Client: My target is a RES domain-containing protein from Microvirga: MRQNTATSSKRRPPARIWKLYSVSVPGFGREIIHALSKQAALREAKNCEAFGSMSFAQFRQIVTAYMLKEPLADDGYGYIRSQYGVEVRVHRGCWVKDPNSSHYGKVGNVLYAGRSANHVRVALLGHDTPLNFHPLDIGMDIPAYIPDAA

My starting design is a 63-residue minibinder: GSEVDEEELTAEEVEELIRSLRERGLEVLPLPTPKGEYVRVFLSIYDPKENSSSMKFVRYRRQ

In silico complex, binder last:
């Protein structure tokens, strides 16, 4: 939606820049989370059995997080590549090819693997929250023509 | 409606955008998809210095 005036300066939405964060809590393992912000990474890290019932304010008091500026050697998709034959790789473009998905035909980038060993974590264009897709439901070669869903 | 505003450029402007990004050290993977009178181009952009990524959708009219 444009602003209410014909003469107002246009505001472009902020660019979505996906960054990698290391998140840790004393006494627990370190988690690597691909996210739009430190706050988003913290919310994702908190969303688990150990911390889910804690308030976000309480969680922030015990968590340490910082941006990782160097790529990891392992994107976490080795199992998916070997078991499904899909050449998933972090930072590569992909599309949702399952015509029954509510996201059919959408494009996005592959993120570093999340908590699920059998899913590809994807940042869909225009979405603030990553989604998980089965490897057979995404394509790494975006076709020249994407048919309408039946 | 789309959550993303597709910027319309000329084909030459898309090529210039890609070249400009690459000259800045960014890794750009353009994925064109013809759609009617337009070619829609998904740009997957990775910054190896910051280990960060972004995406952009542009389109240009077929000539």
């Amino acid at each position: 939606m444009r602003q209410n005036t014909a003469t107002s300066s246009k505001r472009r939405p902020p660019a979505r820049i996906w960054k990698l964060y290391s998140v840790s809590v004393p006494g627990f393992g370190r988690e690597i989370i691909h996210a739009l912000s430190k706050q988003a990474a913290l919310r994702e890290a908190k969303n688990c059995e150990a911390f889910g019932s804690m308030s976000f304010a309480q969680f922030r008091q015990i968590v340490t997080a910082y941006m990782l500026k160097e790529p990891l050697a392992d994107d976490g998709y080795g199992y998916i590549r070997s078991q499904y034959g899909v050449e998933v790789r972090v930072h590569r473009g992909c599309w949702v090819k399952d015509p029954n998905s509510s996201h059919y035909g959408k494009v996005g980038n592959v993120l570093y693997a999340g908590r699920s060993a059998n899913h590809v974590r994807v940042a869909l264009l225009g979405h603030d929250t990553p989604l998980n897709f089965h490897p057979l439901d995404i394509g790494m070669d975006i076709p020249a023509y994407i048919p309408d869903a039946a | 409606g789309s959550e993303v505003d597709e910027e319309e450029l000329t084909a030459e402007e898309v090529e210039e955008l890609i070249r400009s990004l690459r000259e800045r050290g960014l890794e750009v993977l353009p994925l064109p998809t013809p759609k009617g009178e337009y070619v829609r181009v998904f740009l997957s952009i990775y910054d190896p210095k910051e280990n960060s990524s972004s995406m952009k959708f542009v389109r240009y009219r077929r000539q």

Where do they meet?

Consultant: Three binder strands lie against target strands around Trp18, His91 and Val107 to Asn109, and against target loops bearing Leu68 to Pro71, Leu125 and Ile142 to Ala144. Every structure and binding effect here is computed, not measured. Each round edits the template, meaning the best binder so far.

Client: Loop residue Lys49 grazes target Lys69. Asn51, in strand 3, rests on target Lys69 to Pro71 and hydrogen-bonds to the Leu68 and Glu70 backbone. Would p.Lys49Phe with p.Asn51Ser be a step backward?

Consultant: Yes, predicted binding worsens greatly, and no reliable pose emerges. Serine may be too short for those hydrogen bonds, though either edit could be responsible.

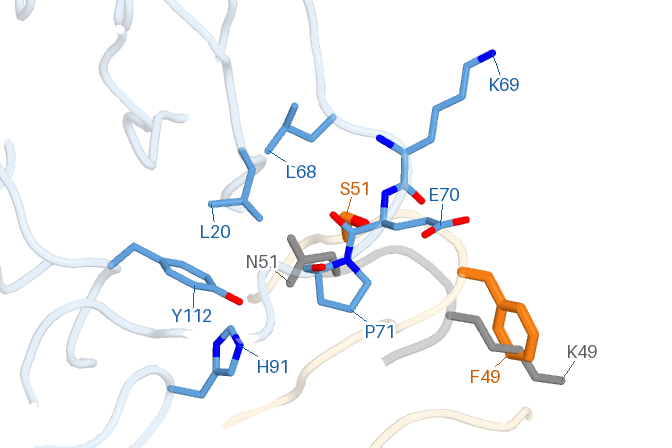
Edits p.Asn51Ser and p.Lys49Phe near target Leu68 to Pro71, with old side chains gray, new ones orange and target residues blue. These views use one predicted model apiece and draw its polar contacts as dashes; a bond that most other predictions lack is treated as absent in the text.

Client: Met55, in strand 3, lies against target Gly108, Asn109, Ala123 and Leu125. Gain, loss or no change from p.Met55Gln plus p.Lys49Trp, beside target Lys69?

Consultant: A large predicted loss, with no dependable placement. Burying a polar amide on that mostly nonpolar patch may be costly, but the tryptophan could also matter.

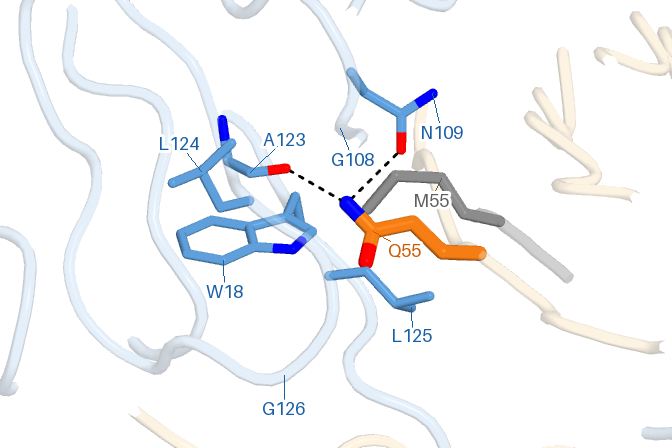
Edit p.Met55Gln beside target Asn109, Ala123 and Leu125.

Client: Thr33, in strand 1, touches target Ala144. Is p.Thr33Val bad news together with p.Asn51Phe, at the target's Lys69 loop?

Consultant: Yes, very bad news for predicted binding, and the pose is uncertain. A phenyl ring cannot make asparagine's hydrogen bonds, which is a plausible cause.

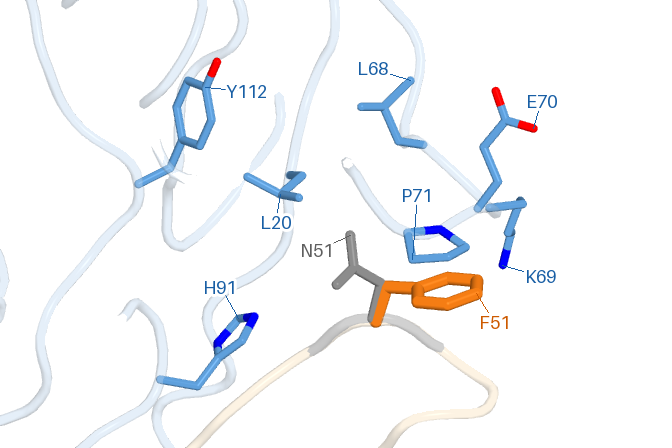
Edit p.Asn51Phe beside target Leu68 to Pro71.

Client: Ser44, in strand 2, hydrogen-bonds to target Asn109 and the His91 backbone. Does p.Ser44Gly, with p.Met55Phe over target Ala123, retain, exceed or fall short of the template's binding?

Consultant: It is predicted to fall far short, without a settled pose. Glycine removes a hydroxyl and tends to loosen strands, while a rigid ring may not fit where methionine does.

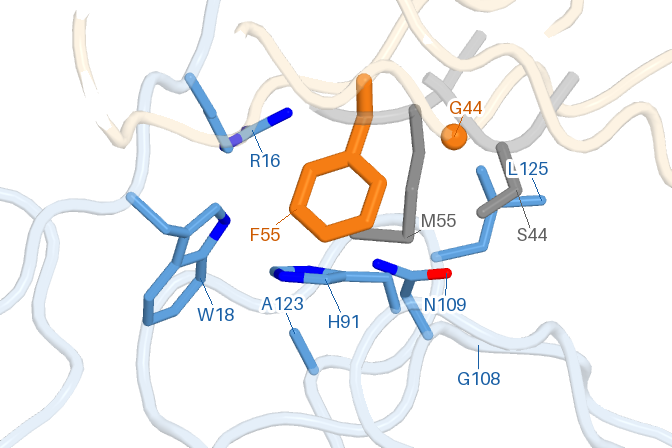
Edits p.Met55Phe and p.Ser44Gly near target His91, Asn109 and Ala123.

Client: Pro34, in strand 1, touches target Ala144. Is the binder stronger or weaker with p.Pro34Arg and, at the target's Lys69 loop, p.Asn51Tyr?

Consultant: Much weaker in the prediction, with no trustworthy contacts to read. Tyrosine can hydrogen-bond, but probably reaches too far to replace asparagine. The arginine may contribute too.

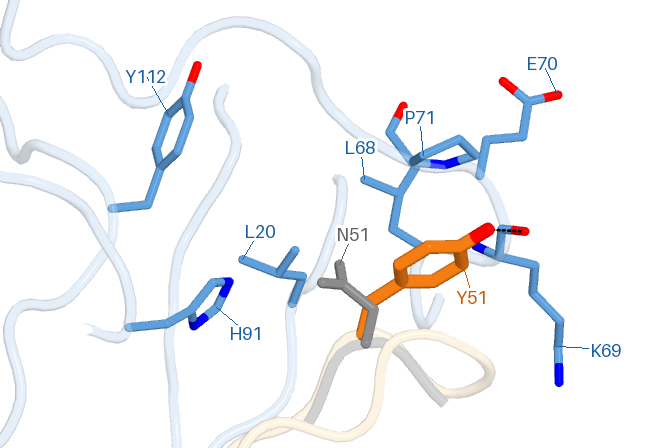
Edit p.Asn51Tyr beside target Leu68 to Pro71.

Client: Phe57, in strand 3, covers target Val107 and shares target Leu125 with Met55. Would p.Met55Pro with p.Phe57Leu be a step backward?

Consultant: Yes, modelled binding worsens sharply and the placement is unclear. Proline lacks a backbone NH and may distort the strand.

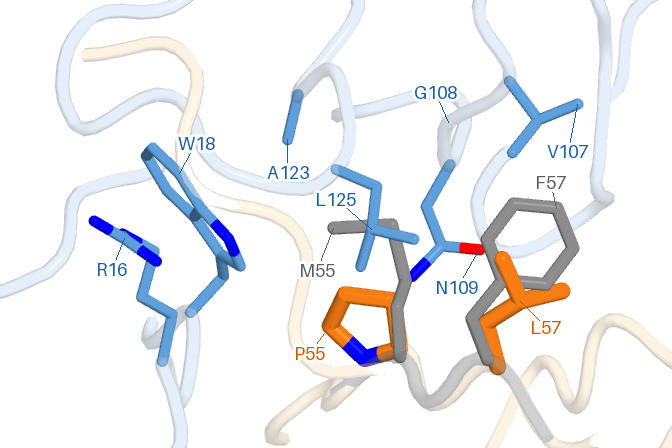
Edits p.Met55Pro and p.Phe57Leu near target Val107, Asn109 and Leu125.

Client: Glu27, in strand 1, has no lasting target contact. Gain, loss or no change from p.Glu27Asp with p.Phe57Leu, over target Val107 and Leu125?

Consultant: A predicted gain, so both edits enter the template. Leu57 keeps only target Leu125, and Asp27 finds no steady partner, so the contacts don't explain it. Leucine's acceptability here does point to proline as the previous round's problem.

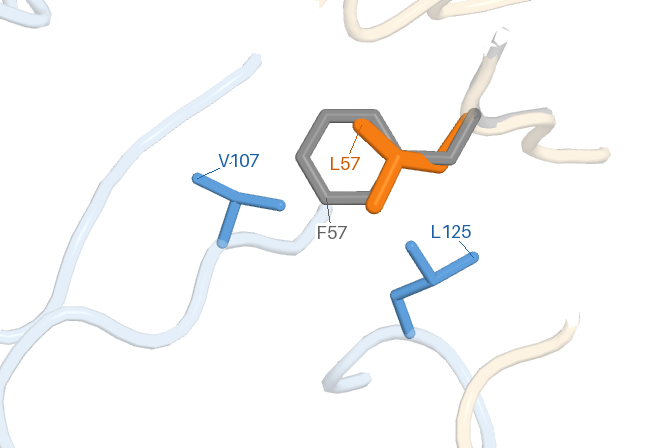
Edit p.Phe57Leu beside target Val107 and Leu125.

Client: Arg24, in the helix, has no regular target partner, and Leu31, in strand 1, touches target Ile142. Is p.Arg24Ala with p.Leu31Asn bad news?

Consultant: No, it's good news for predicted binding, and both are kept. Asn31 still meets target Ile142, now joined by binder Phe42. Asp27 gains a salt bridge to target Arg92, and Asn51 trades its hydrogen bond with target Leu68 for one with His91. The binder may be settling differently, though neither edit can take sole credit.

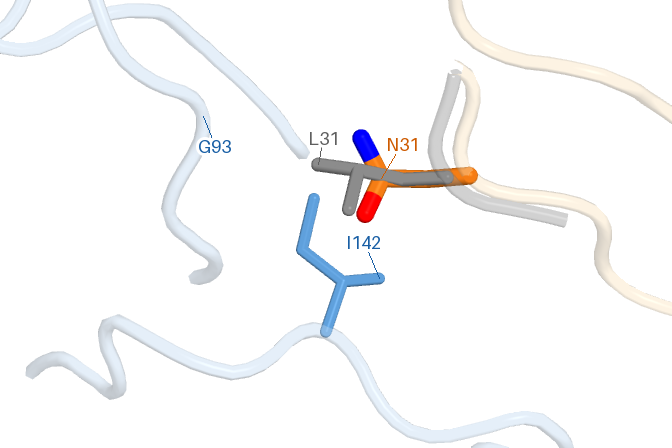
Edit p.Leu31Asn beside target Gly93 and Ile142.

Client: Phe42, in strand 2, spans target Val107, Gly108, Leu125 and Ile142. Loop residue Glu50 forms a salt bridge with target Lys69. Does p.Phe42Leu with p.Glu50Arg retain, exceed or fall short of the template's binding?

Consultant: It is expected to fall short. Leu42 reaches only target Val107, and Arg50 merely brushes target Met67. Salt bridges to target Arg12 and Arg92 also disappear. Reduced nonpolar coverage and a reversed charge could both hurt.

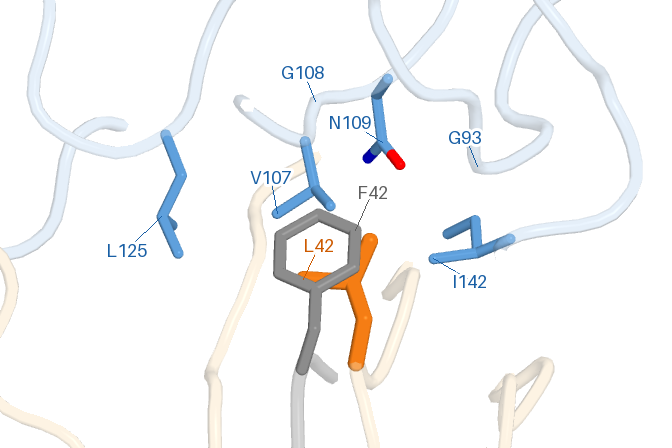
Edit p.Phe42Leu among target Val107, Leu125 and Ile142.

Client: Tyr46, in strand 2, leans on target His91, while Asn51 hydrogen-bonds to that histidine and the target's Glu70 backbone. Stronger or weaker with p.Tyr46Asn and p.Asn51Leu?

Consultant: Far weaker, as computed, with no convincing pose. Leucine is about asparagine's size but nonpolar, suggesting that size alone is insufficient. Losing the tyrosine ring may add to the cost.

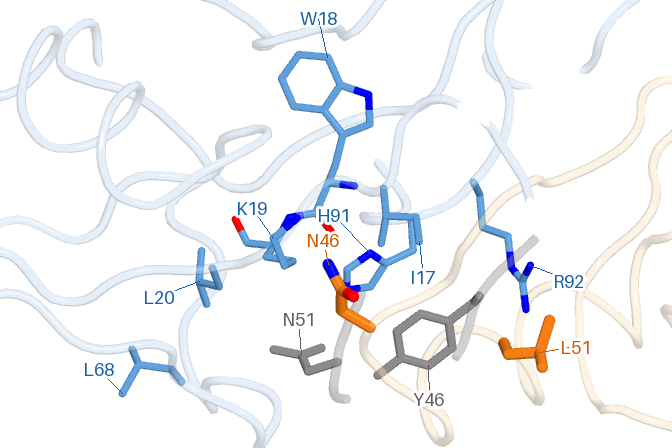
Edits p.Asn51Leu and p.Tyr46Asn, overlaid on the template's pose, near target Leu68 and His91.

Client: Asp27 pairs with target Arg92, and Asn31 touches target Ile142. Gain, loss or no change from reverting them with p.Asp27Glu and p.Asn31Leu?

Consultant: A predicted loss. Leu31 touches target Gly93 as well as Ile142, but Glu27 makes no salt bridge and Asn51 lets go of target His91. Those polar contacts may be worth more than the added packing.

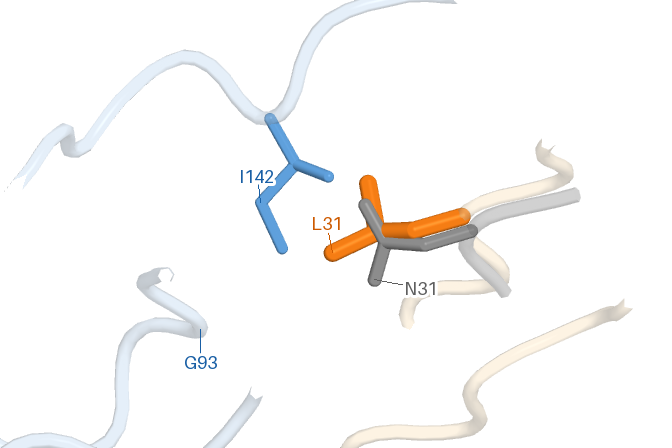
Edit p.Asn31Leu beside target Gly93 and Ile142.

Client: Ser53, in strand 3, pairs backbones with target Trp18 and hydrogen-bonds to target His91. Is p.Ser53Ile bad news with p.Met55Phe, on the target's Leu125 patch?

Consultant: Yes, predicted binding drops steeply. Ile53 keeps the backbone pairing and touches target His91 and Asn109, but loses the side-chain hydrogen bond. Phe55 holds target Asn109 and Ala123 while leaving Gly108 and Leu125. Salt bridges to target Arg12 and Arg92 vanish, so added bulk may be displacing the binder.

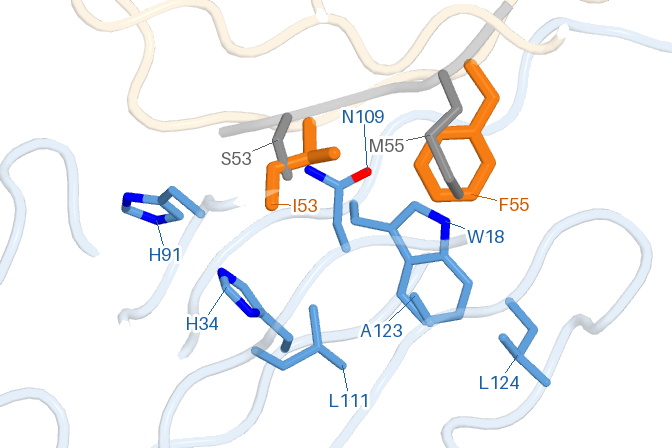
Edits p.Ser53Ile and p.Met55Phe near target Trp18, His91 and Asn109.

Client: Gly1, at the binder's tip, skims target Arg16, Gly126 and Asp128. Does p.Gly1Tyr, with p.Asn51His between target Glu70 and His91, retain, exceed or fall short of the template's binding?

Consultant: It falls far short in the prediction. Tyr1 has no stable contact. His51 still lies against target Lys69 to Pro71 but without the hydrogen bonds, suggesting that the amide's geometry matters beyond polarity.

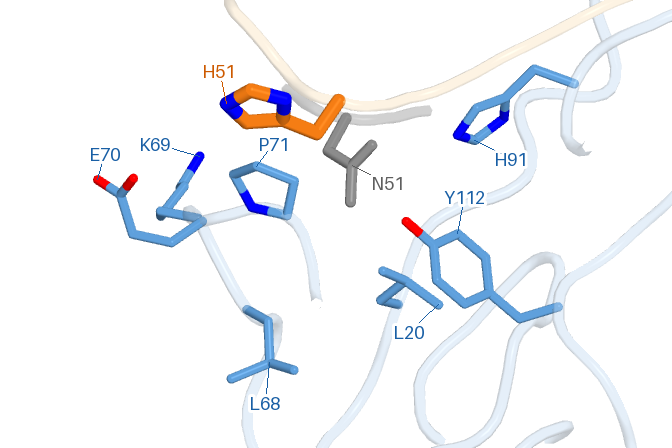
Edit p.Asn51His beside target Lys69, Glu70, Pro71 and His91.

Client: Glu50 pairs with target Lys69, and Ser52, in strand 3, touches target Lys19. Stronger or weaker with p.Glu50Lys and p.Ser52Asn?

Consultant: Predicted to be weaker. Lys50 hardly meets target Lys69, Asn52 shifts to target Ile17, and hydrogen bonds to target His91 and the Arg92 salt bridge are lost. Replacing an attraction with like charges probably contributes.

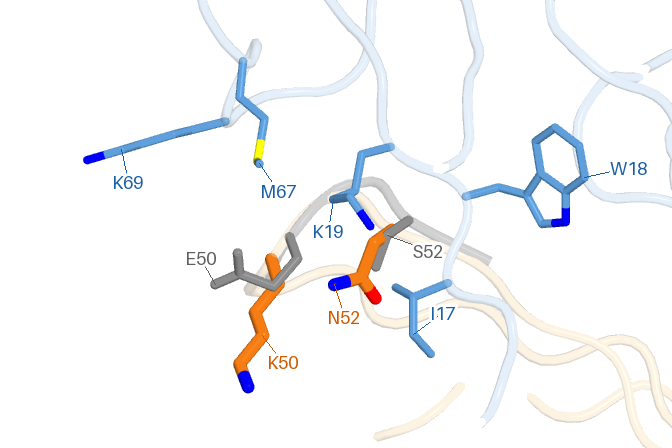
Edits p.Ser52Asn and p.Glu50Lys near target Ile17, Lys19 and Lys69.

Client: In strand 1, Leu29 only grazes target Arg92, and Pro34 rests on target Ala144. Would p.Leu29Glu with p.Pro34Ile be a step backward?

Consultant: No, a predicted step forward, and both join the template. Glu29 forms a salt bridge with target Arg89, lies against Arg92 and hydrogen-bonds to the Gly93 backbone. Ile34, which has the NH that proline lacks, pairs backbones with target Ala144. Neighbouring Thr33 gains a hydrogen bond to the target's Pro143 backbone. Charge matching and backbone pairing may both help.

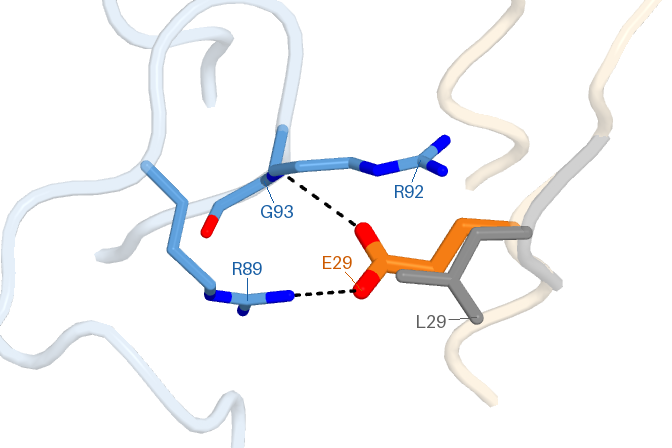
Edit p.Leu29Glu beside target Arg89, Arg92 and Gly93.

Client: Thr33 also lies along target Ala144 to Ile146, and Ser53 meets target Trp18 and His91. Gain, loss or no change from p.Thr33Ser with p.Ser53Leu?

Consultant: Essentially no predicted change, so the template stays. Ser33 keeps its hydrogen bond but loses the packing, Leu53 adds contact with target Asn109, and the salt bridge to target Arg89 goes. These effects may cancel. Leucine's fit also casts suspicion on Phe55 in the earlier pairing with Ile53.

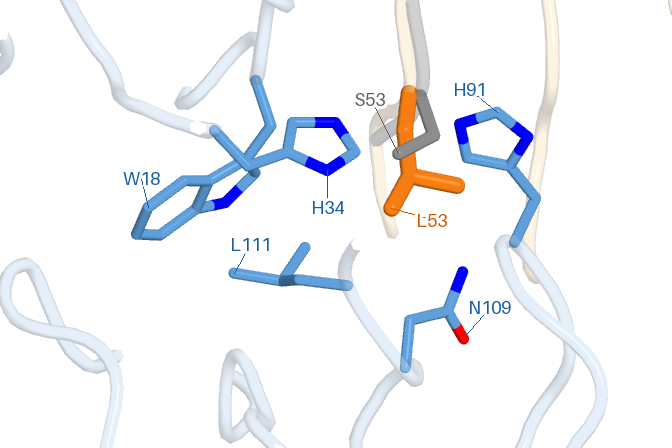
Edit p.Ser53Leu beside target Trp18, His91 and Asn109.

Client: Loop residue Glu3 brushes target Gly126, and Met55 still covers target Gly108, Asn109, Ala123 and Leu125. Is p.Glu3Gln with p.Met55Gly bad news?

Consultant: No, neither good nor bad for predicted binding, and neither is kept. Gln3 behaves like the glutamate, and Gly55 only skims the target. Ser44 and Ser53 gain hydrogen bonds to target Gly93 and His91 respectively, perhaps compensating. Methionine's packing seems dispensable here, so earlier replacements may have suffered from what they introduced.

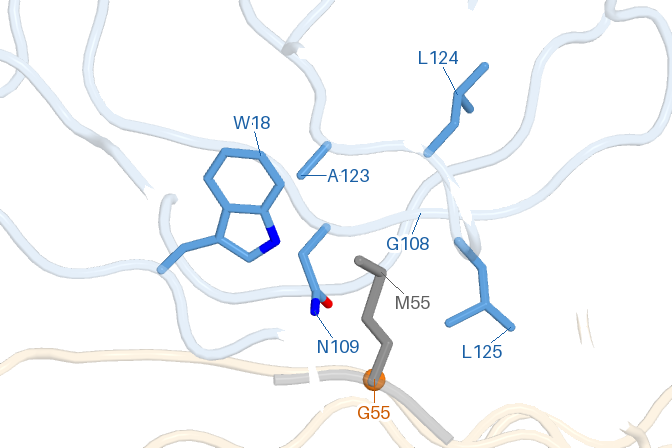
Edit p.Met55Gly beside target Asn109, Ala123 and Leu125.

Client: Which design is best overall?

Consultant: The one carrying p.Arg24Ala, p.Glu27Asp, p.Leu29Glu, p.Leu31Asn, p.Pro34Ile and p.Phe57Leu. It has a confidently modelled interface and is predicted to bind far better than the start: GSEVDEEELTAEEVEELIRSLREAGLDVEPNPTIKGEYVRVFLSIYDPKENSSSMKLVRYRRQ

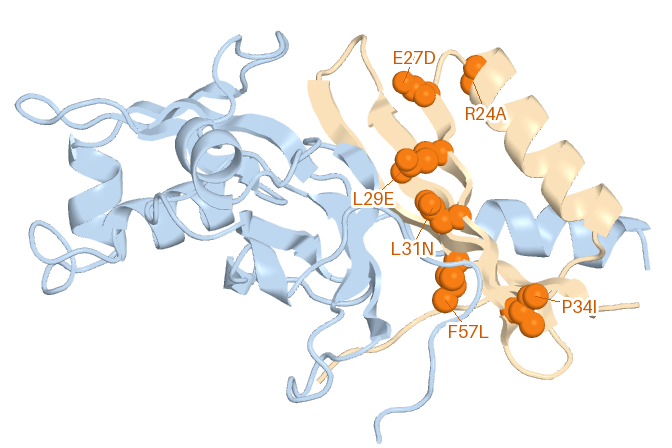
The final complex, with the target pale blue, the binder pale orange and side chains that differ from the start as orange spheres.

Client: So what does this target want from a binder?

Consultant: The predictions favor asparagine at binder position 51, hydrogen-bonded to the target's Glu70 backbone and His91. Every replacement comes with a large loss, although always alongside another edit. They also favor acidic side chains at binder positions 27, 29 and 50, facing target Arg92, Arg89 and Lys69, and backbones free to pair at 34 and 53 with target Ala144 and Trp18.

The favored binder keeps Phe42 across the nonpolar patch and Ser44 and Tyr46 at target His91, while asparagine serves at 31 and leucine suffices at 57. Position 55 accepts methionine or glycine. With the same caution about paired edits, the predictions argue against glutamine, phenylalanine or proline at 55, a positive charge at 50, shrinking Phe42 and replacing Asn51.